Q: An arginine stands out among the acidic residues at this site on the target, a bacterial CdiI immunity protein domain-containing protein. What does a 66-residue minibinder make of it?

Target: MPIDNQQVTAHPFLRGLYSSDYYPDHVVDLGRAILLRLCERIEAERPADLDALYVLTQAATEEFNDLQTAFEEADSEIETVAREVIAEDFWFVARAYGFPDADVEELIGTRDW

Starting binder: SLEEIIEKYRERAIRQQNDFAEFMERLVEEGASEERLRKEVERGRKDHRRLMARFIEEVEEYLENQ

A model of the two together, with the target as the first chain:
């Protein structure tokens, strides 16, 4: 299902990770796909409030929990830099879909990274 | 070589420490709460422990295969 939000389709998801050779591009691509699928879910489900949004973003966050193994297998890791870059893009998504008051810690509240 | 493993993890440790310090400095500048600072310190501690564990593992694997 295509994403209609032009702000999202123009956004360079996880750019900070692509700019560093410590994060292999093929693993970062998987992270980018998680964020794009989150945007598709938001457009399809149209969460009515922050609690409904957090359900969707926390599910996407759990996919990032699962992605930690792929980073580790590629001799990498989700740590300070990746943690910040991923969190910033979750916040971007919340803002792009009309939730500027979203709490980043709630958006990614299910993380174990 | 063992020297290559040591140098790899030396460079990673330096990068990790610098990134963490810069992040913590930004949090202090932004007036982050004590609760937020403590949480981020714990995350940094876990990162450090994982990096050290990977270093030790690679050294042990190298020595096992000699």
């Amino acid at each position: 299902m295509p994403i209609d939000n032009q702000q999202v389709t123009a956004h360079p998801f996880l750019r900070g990770l692509y700019s560093s050779d410590y994060y292999p591009d093929h693993v970062v691509d998987l992270g980018r796909a998680i964020l794009l699928r989150l945007c598709e879910r938001i457009e399809a489900e149209r969460p009515a409030d922050l609690d409904a949004l957090y359900v969707l973003t926390q599910a996407a966050t759990e996919e990032f929990n699962d992605l930690q193994t792929a980073f580790e297998e590629a001799d990498s890791e989700i740590e300070t830099v990746a943690r910040e870059v991923i969190a910033e893009d979750f916040w971007f998504v919340a803002r792009a879909y009309g939730f500027p008051d979203a709490d980043v810690e709630e958006l990614i509240g299910t993380r174990d990274w | 070589s063992l020297e290559e493993i040591i140098e790899k993890y030396r460079e990673r440790a330096i990068r990790q420490q610098n990134d963490f310090a810069e992040f913590m400095e930004r949090l202090v500048e932004e007036g982050a709460s004590e609760e937020r600072l403590r949480k981020e310190v714990e995350r940094g501690r876990k990162d450090h422990r994982r990096l050290m564990a990977r270093f030790i593992e690679e050294v042990e694997e190298y020595l096992e295969n000699q």

A: The binder lays two helices across the site, and its second helix meets that arginine, target R83. All structures and outcomes here come from prediction, with no affinity measured.

Q: Binder F23 rests against target T80 and E84. What does F23K do?

A: It is predicted to destabilize the complex severely, and no reliable placement emerges. Lysine probably cannot replace the ring's packing, even with an acid nearby.

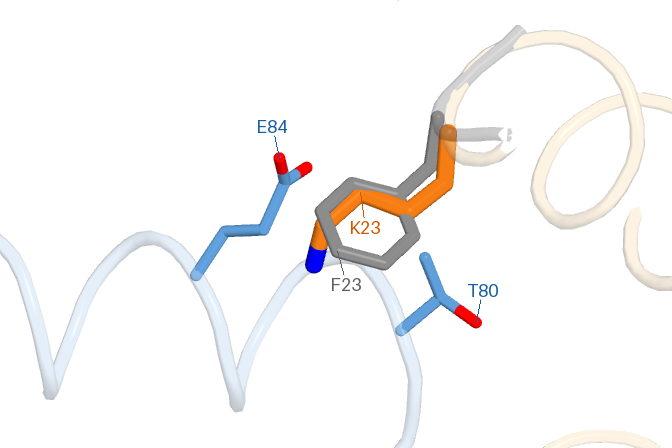
F23K overlaid on the earlier pose near target T80 and E84, with the old side chain gray, the new orange and target residues blue. These views use one predicted model apiece and draw its polar contacts as dashes; a bond that most other predictions lack is treated as absent in the text.

Q: Binder R43 leans on target R83, close to the like charges of both R83 and R111. What about R43F?

A: Computed binding holds level. The ring contacts target R111, D112 and W113, while binder R36 and K39 gain salt bridges to target E105. These contacts don't explain the lack of gain.

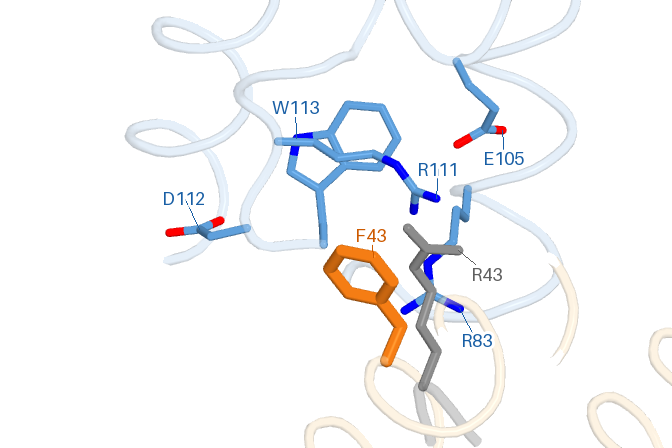
R43F among target R83, E105, R111, D112 and W113.

Q: And R43Y, at the same spot?

A: Again, predicted stability hardly moves. Tyrosine touches target R83, R111 and W113 and hydrogen-bonds to R111. Binder R12 trades its bonds to target D75 for others, so gains and losses may cancel.

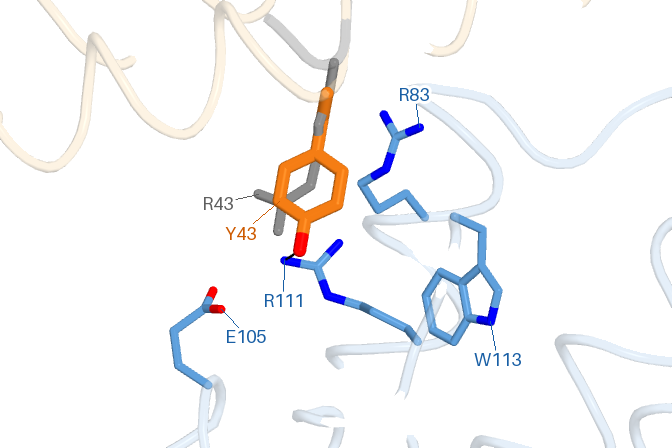
R43Y with target R83, E105, R111 and W113.

Q: Binder D19 touches target V81 and sits near another acid, target E79. How does D19H fare?

A: This mutant is less likely to bind, by the model, and its placement is uncertain. The like charge is gone, but the ring may fit poorly.

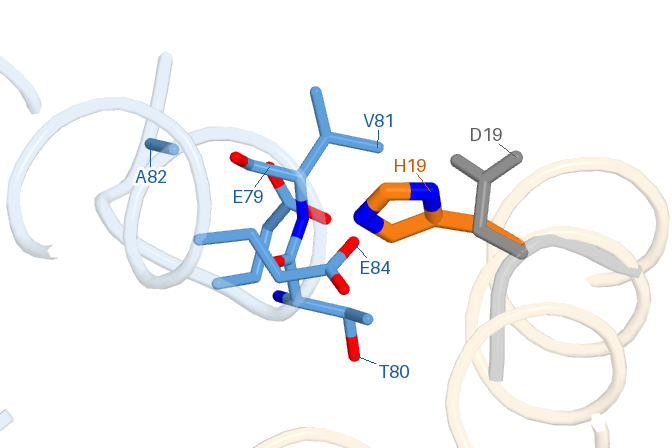
D19H overlaid on the earlier pose near target E79, T80, V81, A82 and E84.

Q: R15A/F23V/R26K changes the binder's ring at 23, along with R15, which grazes target Y22, and R26, which pairs with target E84. What happens?

A: Computed binding drops sharply, leaving no trustworthy pose. This mutant alone cannot assign the blame.

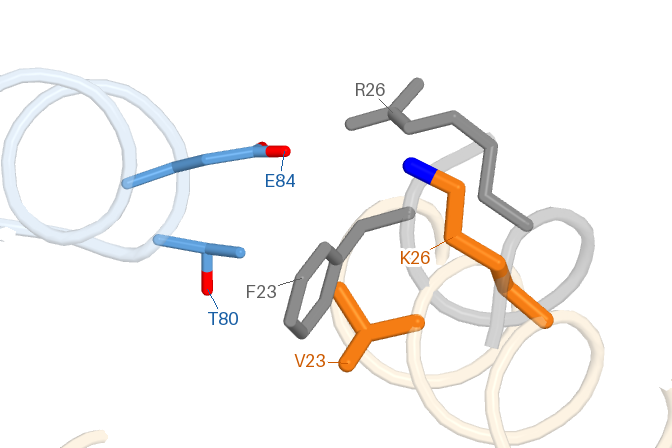
F23V and R26K beside target T80 and E84.

Q: What about F23V alone, against target T80 and E84?

A: It is predicted to destabilize the complex, though less than the triple, suggesting the other swaps added harm. Its pose is also unresolved. Valine is hydrophobic but probably too small to cover this patch.

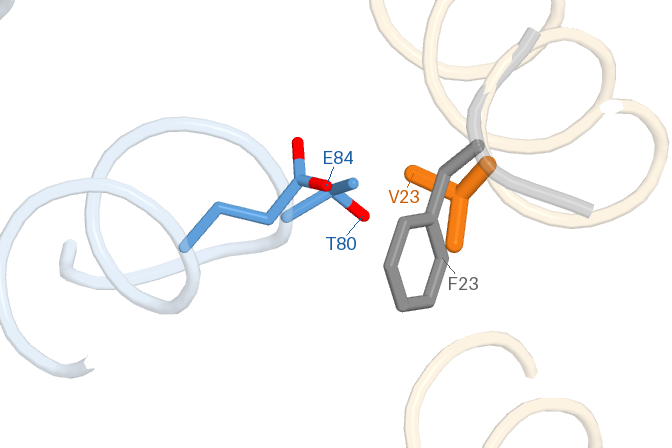
F23V overlaid on the earlier pose by target T80 and E84.

Q: Binder G44 has no lasting contact with the target. What does G44Y do?

A: Computed binding goes up, making this the current lead. Tyrosine makes no steady contact either, but binder Q16 now touches target E77, and binder K46 hydrogen-bonds to the backbone of target D112. The effect may be indirect, perhaps because replacing flexible glycine steadies the helix.

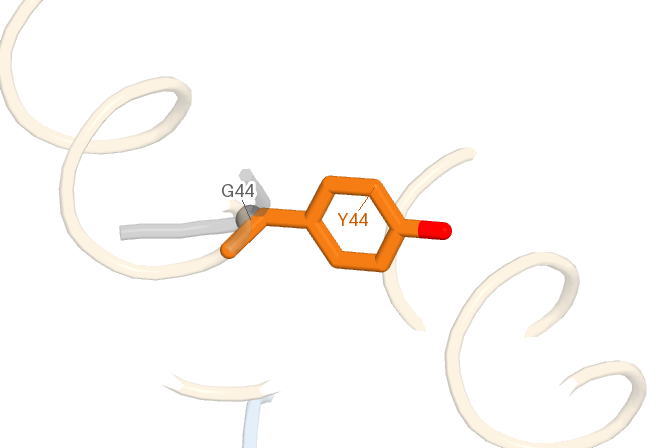
G44Y, with no target residue close enough to draw.

Q: And V41A/R45K/H48F, at second-helix positions that also lack steady target contacts?

A: Predicted stability is about the same. The new side chains don't engage the target either, which probably explains it.

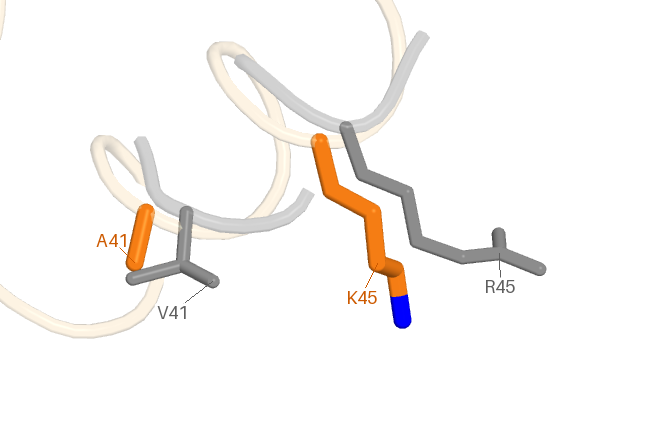
V41A and R45K, with no target residue within drawing range.

Q: Binder K8 brushes target D75, Q16 hydrogen-bonds to target E77, and R43 now also pairs with target E105. What comes of K8E/Q16M/R43K?

A: The mutant is about as likely to bind, by the model. E8 meets the like charge of D75, M16 lies against target E77 and E79 without the hydrogen bond, and K43 keeps the E105 pairing. A new salt bridge from binder R12 to E77 may offset the costs.

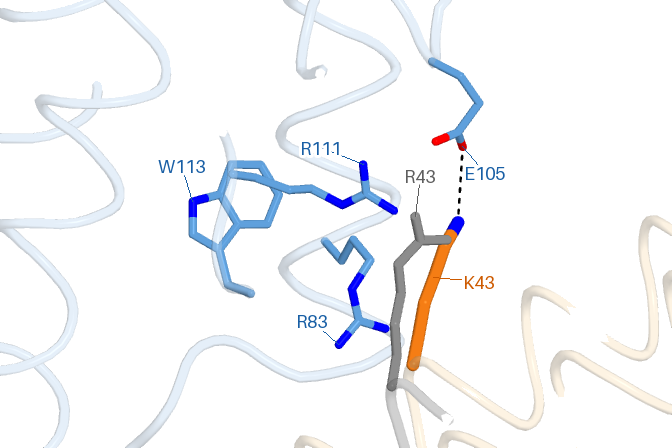
R43K amid target R83, E105, R111 and W113.

Q: With binder R43 caught between target E105 and those two arginines, what does R43Q give?

A: It is predicted to stabilize the complex, and joins G44Y in the current lead. Glutamine still rests on target R83 and hydrogen-bonds to target R111. The aromatic swaps also removed the charge, without benefit, so relieved repulsion is probably only part of the reason.

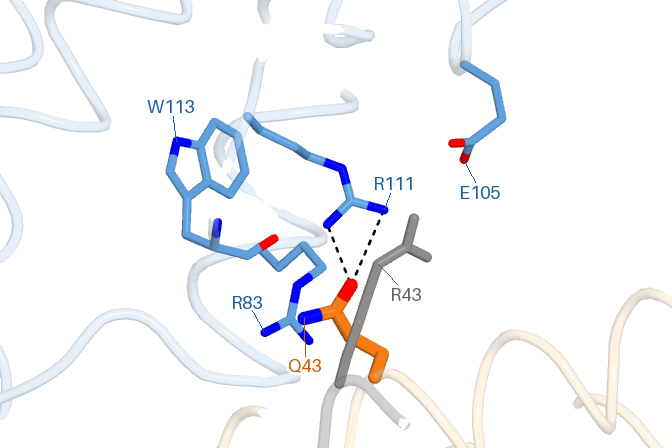
R43Q facing target R83, E105, R111 and W113.

Q: Binder R54 now forms a salt bridge with target E72. What about R54Y?

A: Computed binding stays put. Tyrosine keeps the packing against E72, and binder Y9 gains a hydrogen bond to it, perhaps compensating for the lost charge pair.

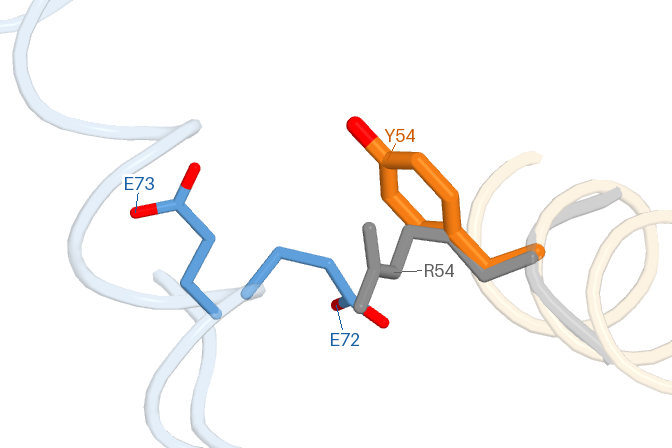
R54Y next to target E72 and E73.

Q: Binder F20 only skims target T80. How does F20L do?

A: It is more likely to bind, by the model, so the current lead becomes F20L/R43Q/G44Y. Leucine is just as peripheral, while target E84 switches its salt bridge from binder R26 to R36. The contacts offer no clear reason for the gain.

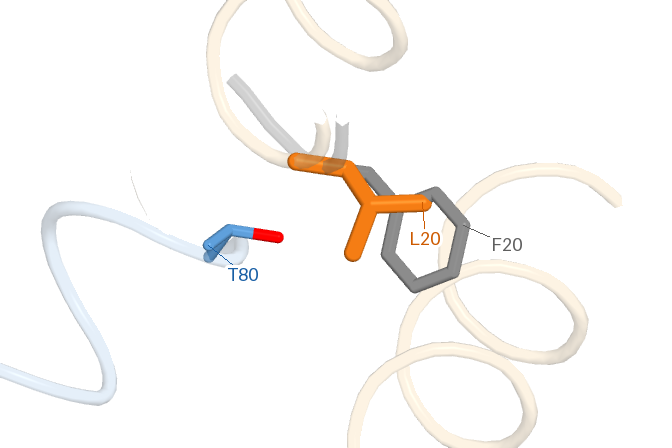
F20L near target T80.

Q: Binder D19 still lies against target E79 and V81. What does D19N change?

A: Predicted stability is essentially unchanged, so the swap isn't kept. Asparagine hydrogen-bonds to E79 and retains V81. Its aspartate-like shape may be why it is tolerated where histidine isn't.

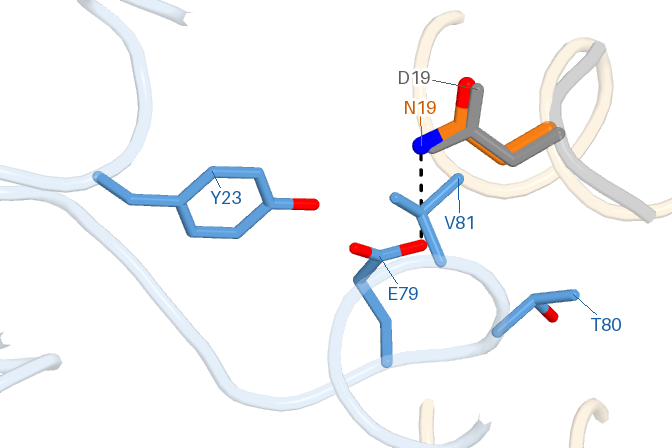
D19N with target Y23, E79, T80 and V81.

Q: Binder D47 touches target E79 and forms a salt bridge with target R83. And D47L?

A: Computed binding falls steeply, with no dependable placement. Leucine cannot pair with R83, which suggests that this salt bridge anchors the second helix.

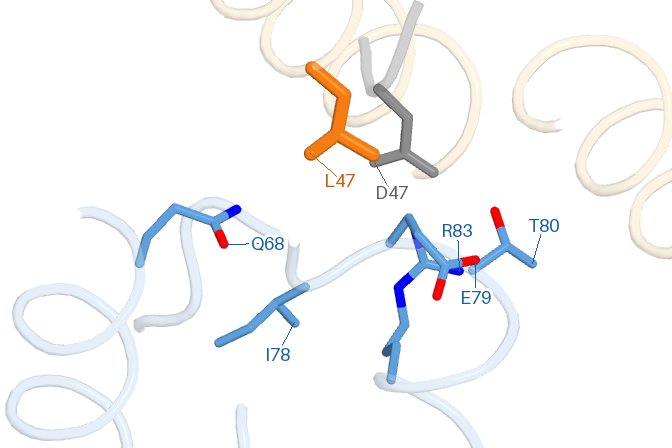
D47L overlaid on the earlier pose among target Q68, I78, E79, T80 and R83.

Q: Binder R12 touches target D75, while R36 and K39 pair with target E84 and E105. What follows from R12P/R36Y/K39R?

A: Together they are predicted to destabilize the complex greatly. The binder shifts: P12 meets target Y22, Y36 meets target V104 and E105, and R39 approaches the like charge of target R111. Both salt bridges vanish and proline may distort the first helix, but no swap is isolated.

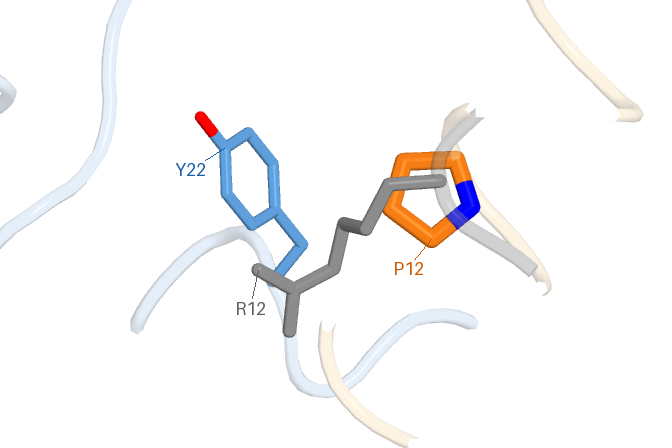
R12P near target Y22, with the old binder overlaid on the new pose.

Q: Binder Q43 rests on target R83. What does Q43F do?

A: Computed binding is similar, and glutamine stays. The ring covers target R83 and R111. Since phenylalanine also ties with arginine in the starting design, its value may depend on the surrounding swaps.

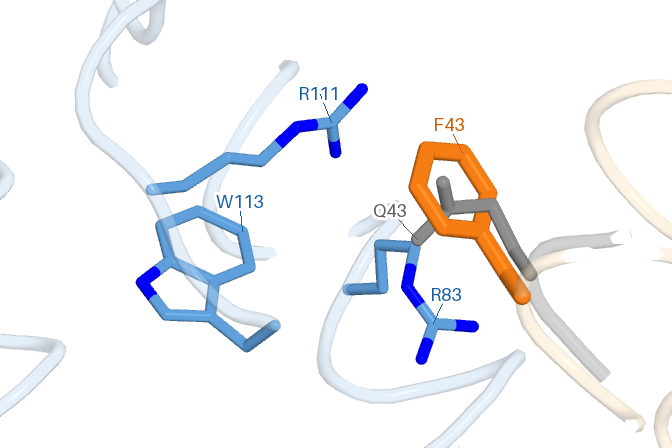
Q43F against target R83, R111 and W113.

Q: Binder K8 now pairs with target D75, which R12 also touches, and D47 holds target R83. How about K8I/R12P/D47L?

A: This mutant is far less likely to bind, by the model, and has no credible pose. D47L alone does similar damage and could account for it, leaving the others' roles unclear.

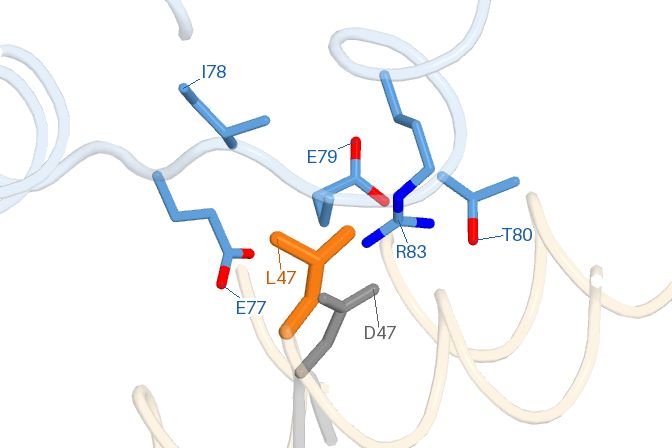
D47L overlaid on the earlier pose beside target E77, I78, E79, T80 and R83.

Q: Binder R12, D19 and Q43 sit against target D75, E79 and R83, respectively. What about R12Q/D19N/Q43D?

A: Computed binding goes up, and all three swaps enter the current lead. Q12 touches target Y22 and hydrogen-bonds to the D75 backbone, N19 hydrogen-bonds to E79, and D43 forms salt bridges with target R83 and R111. That charge match is a plausible contributor, and D19N alone is neutral, but the credit cannot be divided.

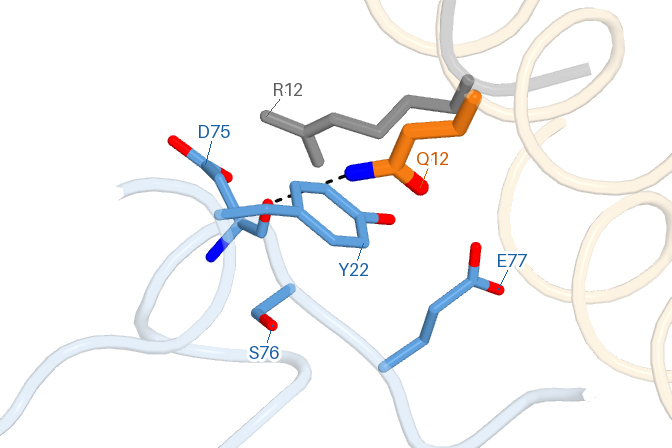
R12Q beside target Y22, D75, S76 and E77.

Q: Which design is best overall?

A: The one carrying R12Q/D19N/F20L/R43D/G44Y. It is far more likely to bind than the start, by the model, and its interface is confidently predicted.

Its sequence: SLEEIIEKYREQAIRQQNNLAEFMERLVEEGASEERLRKEVEDYRKDHRRLMARFIEEVEEYLENQ

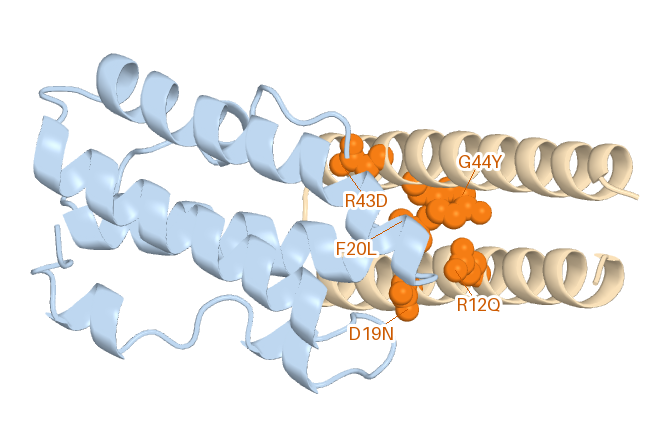
The final complex, with the target pale blue, the binder pale orange and side chains that differ from the start as orange spheres.

Q: So what does this target want from a binder?

A: The predictions favor an acid at binder 47 for target R83, and a broad hydrophobic ring at 23 over target T80 and E84. At 43, facing the target's arginines, they favor glutamine or, alongside Q12 and N19, aspartate. Position 19 suits a compact polar side chain, while Y44 and L20 seem to help indirectly. Around these, binder K8, R36 and K39 pair with target D75, E84 and E105, and binder R50 and R54 with target E72, though 54 tolerates tyrosine.

They disfavor leucine at 47, lysine or valine at 23, and histidine at 19. Proline at 12 is also suspect, although it appears only in combination with other swaps.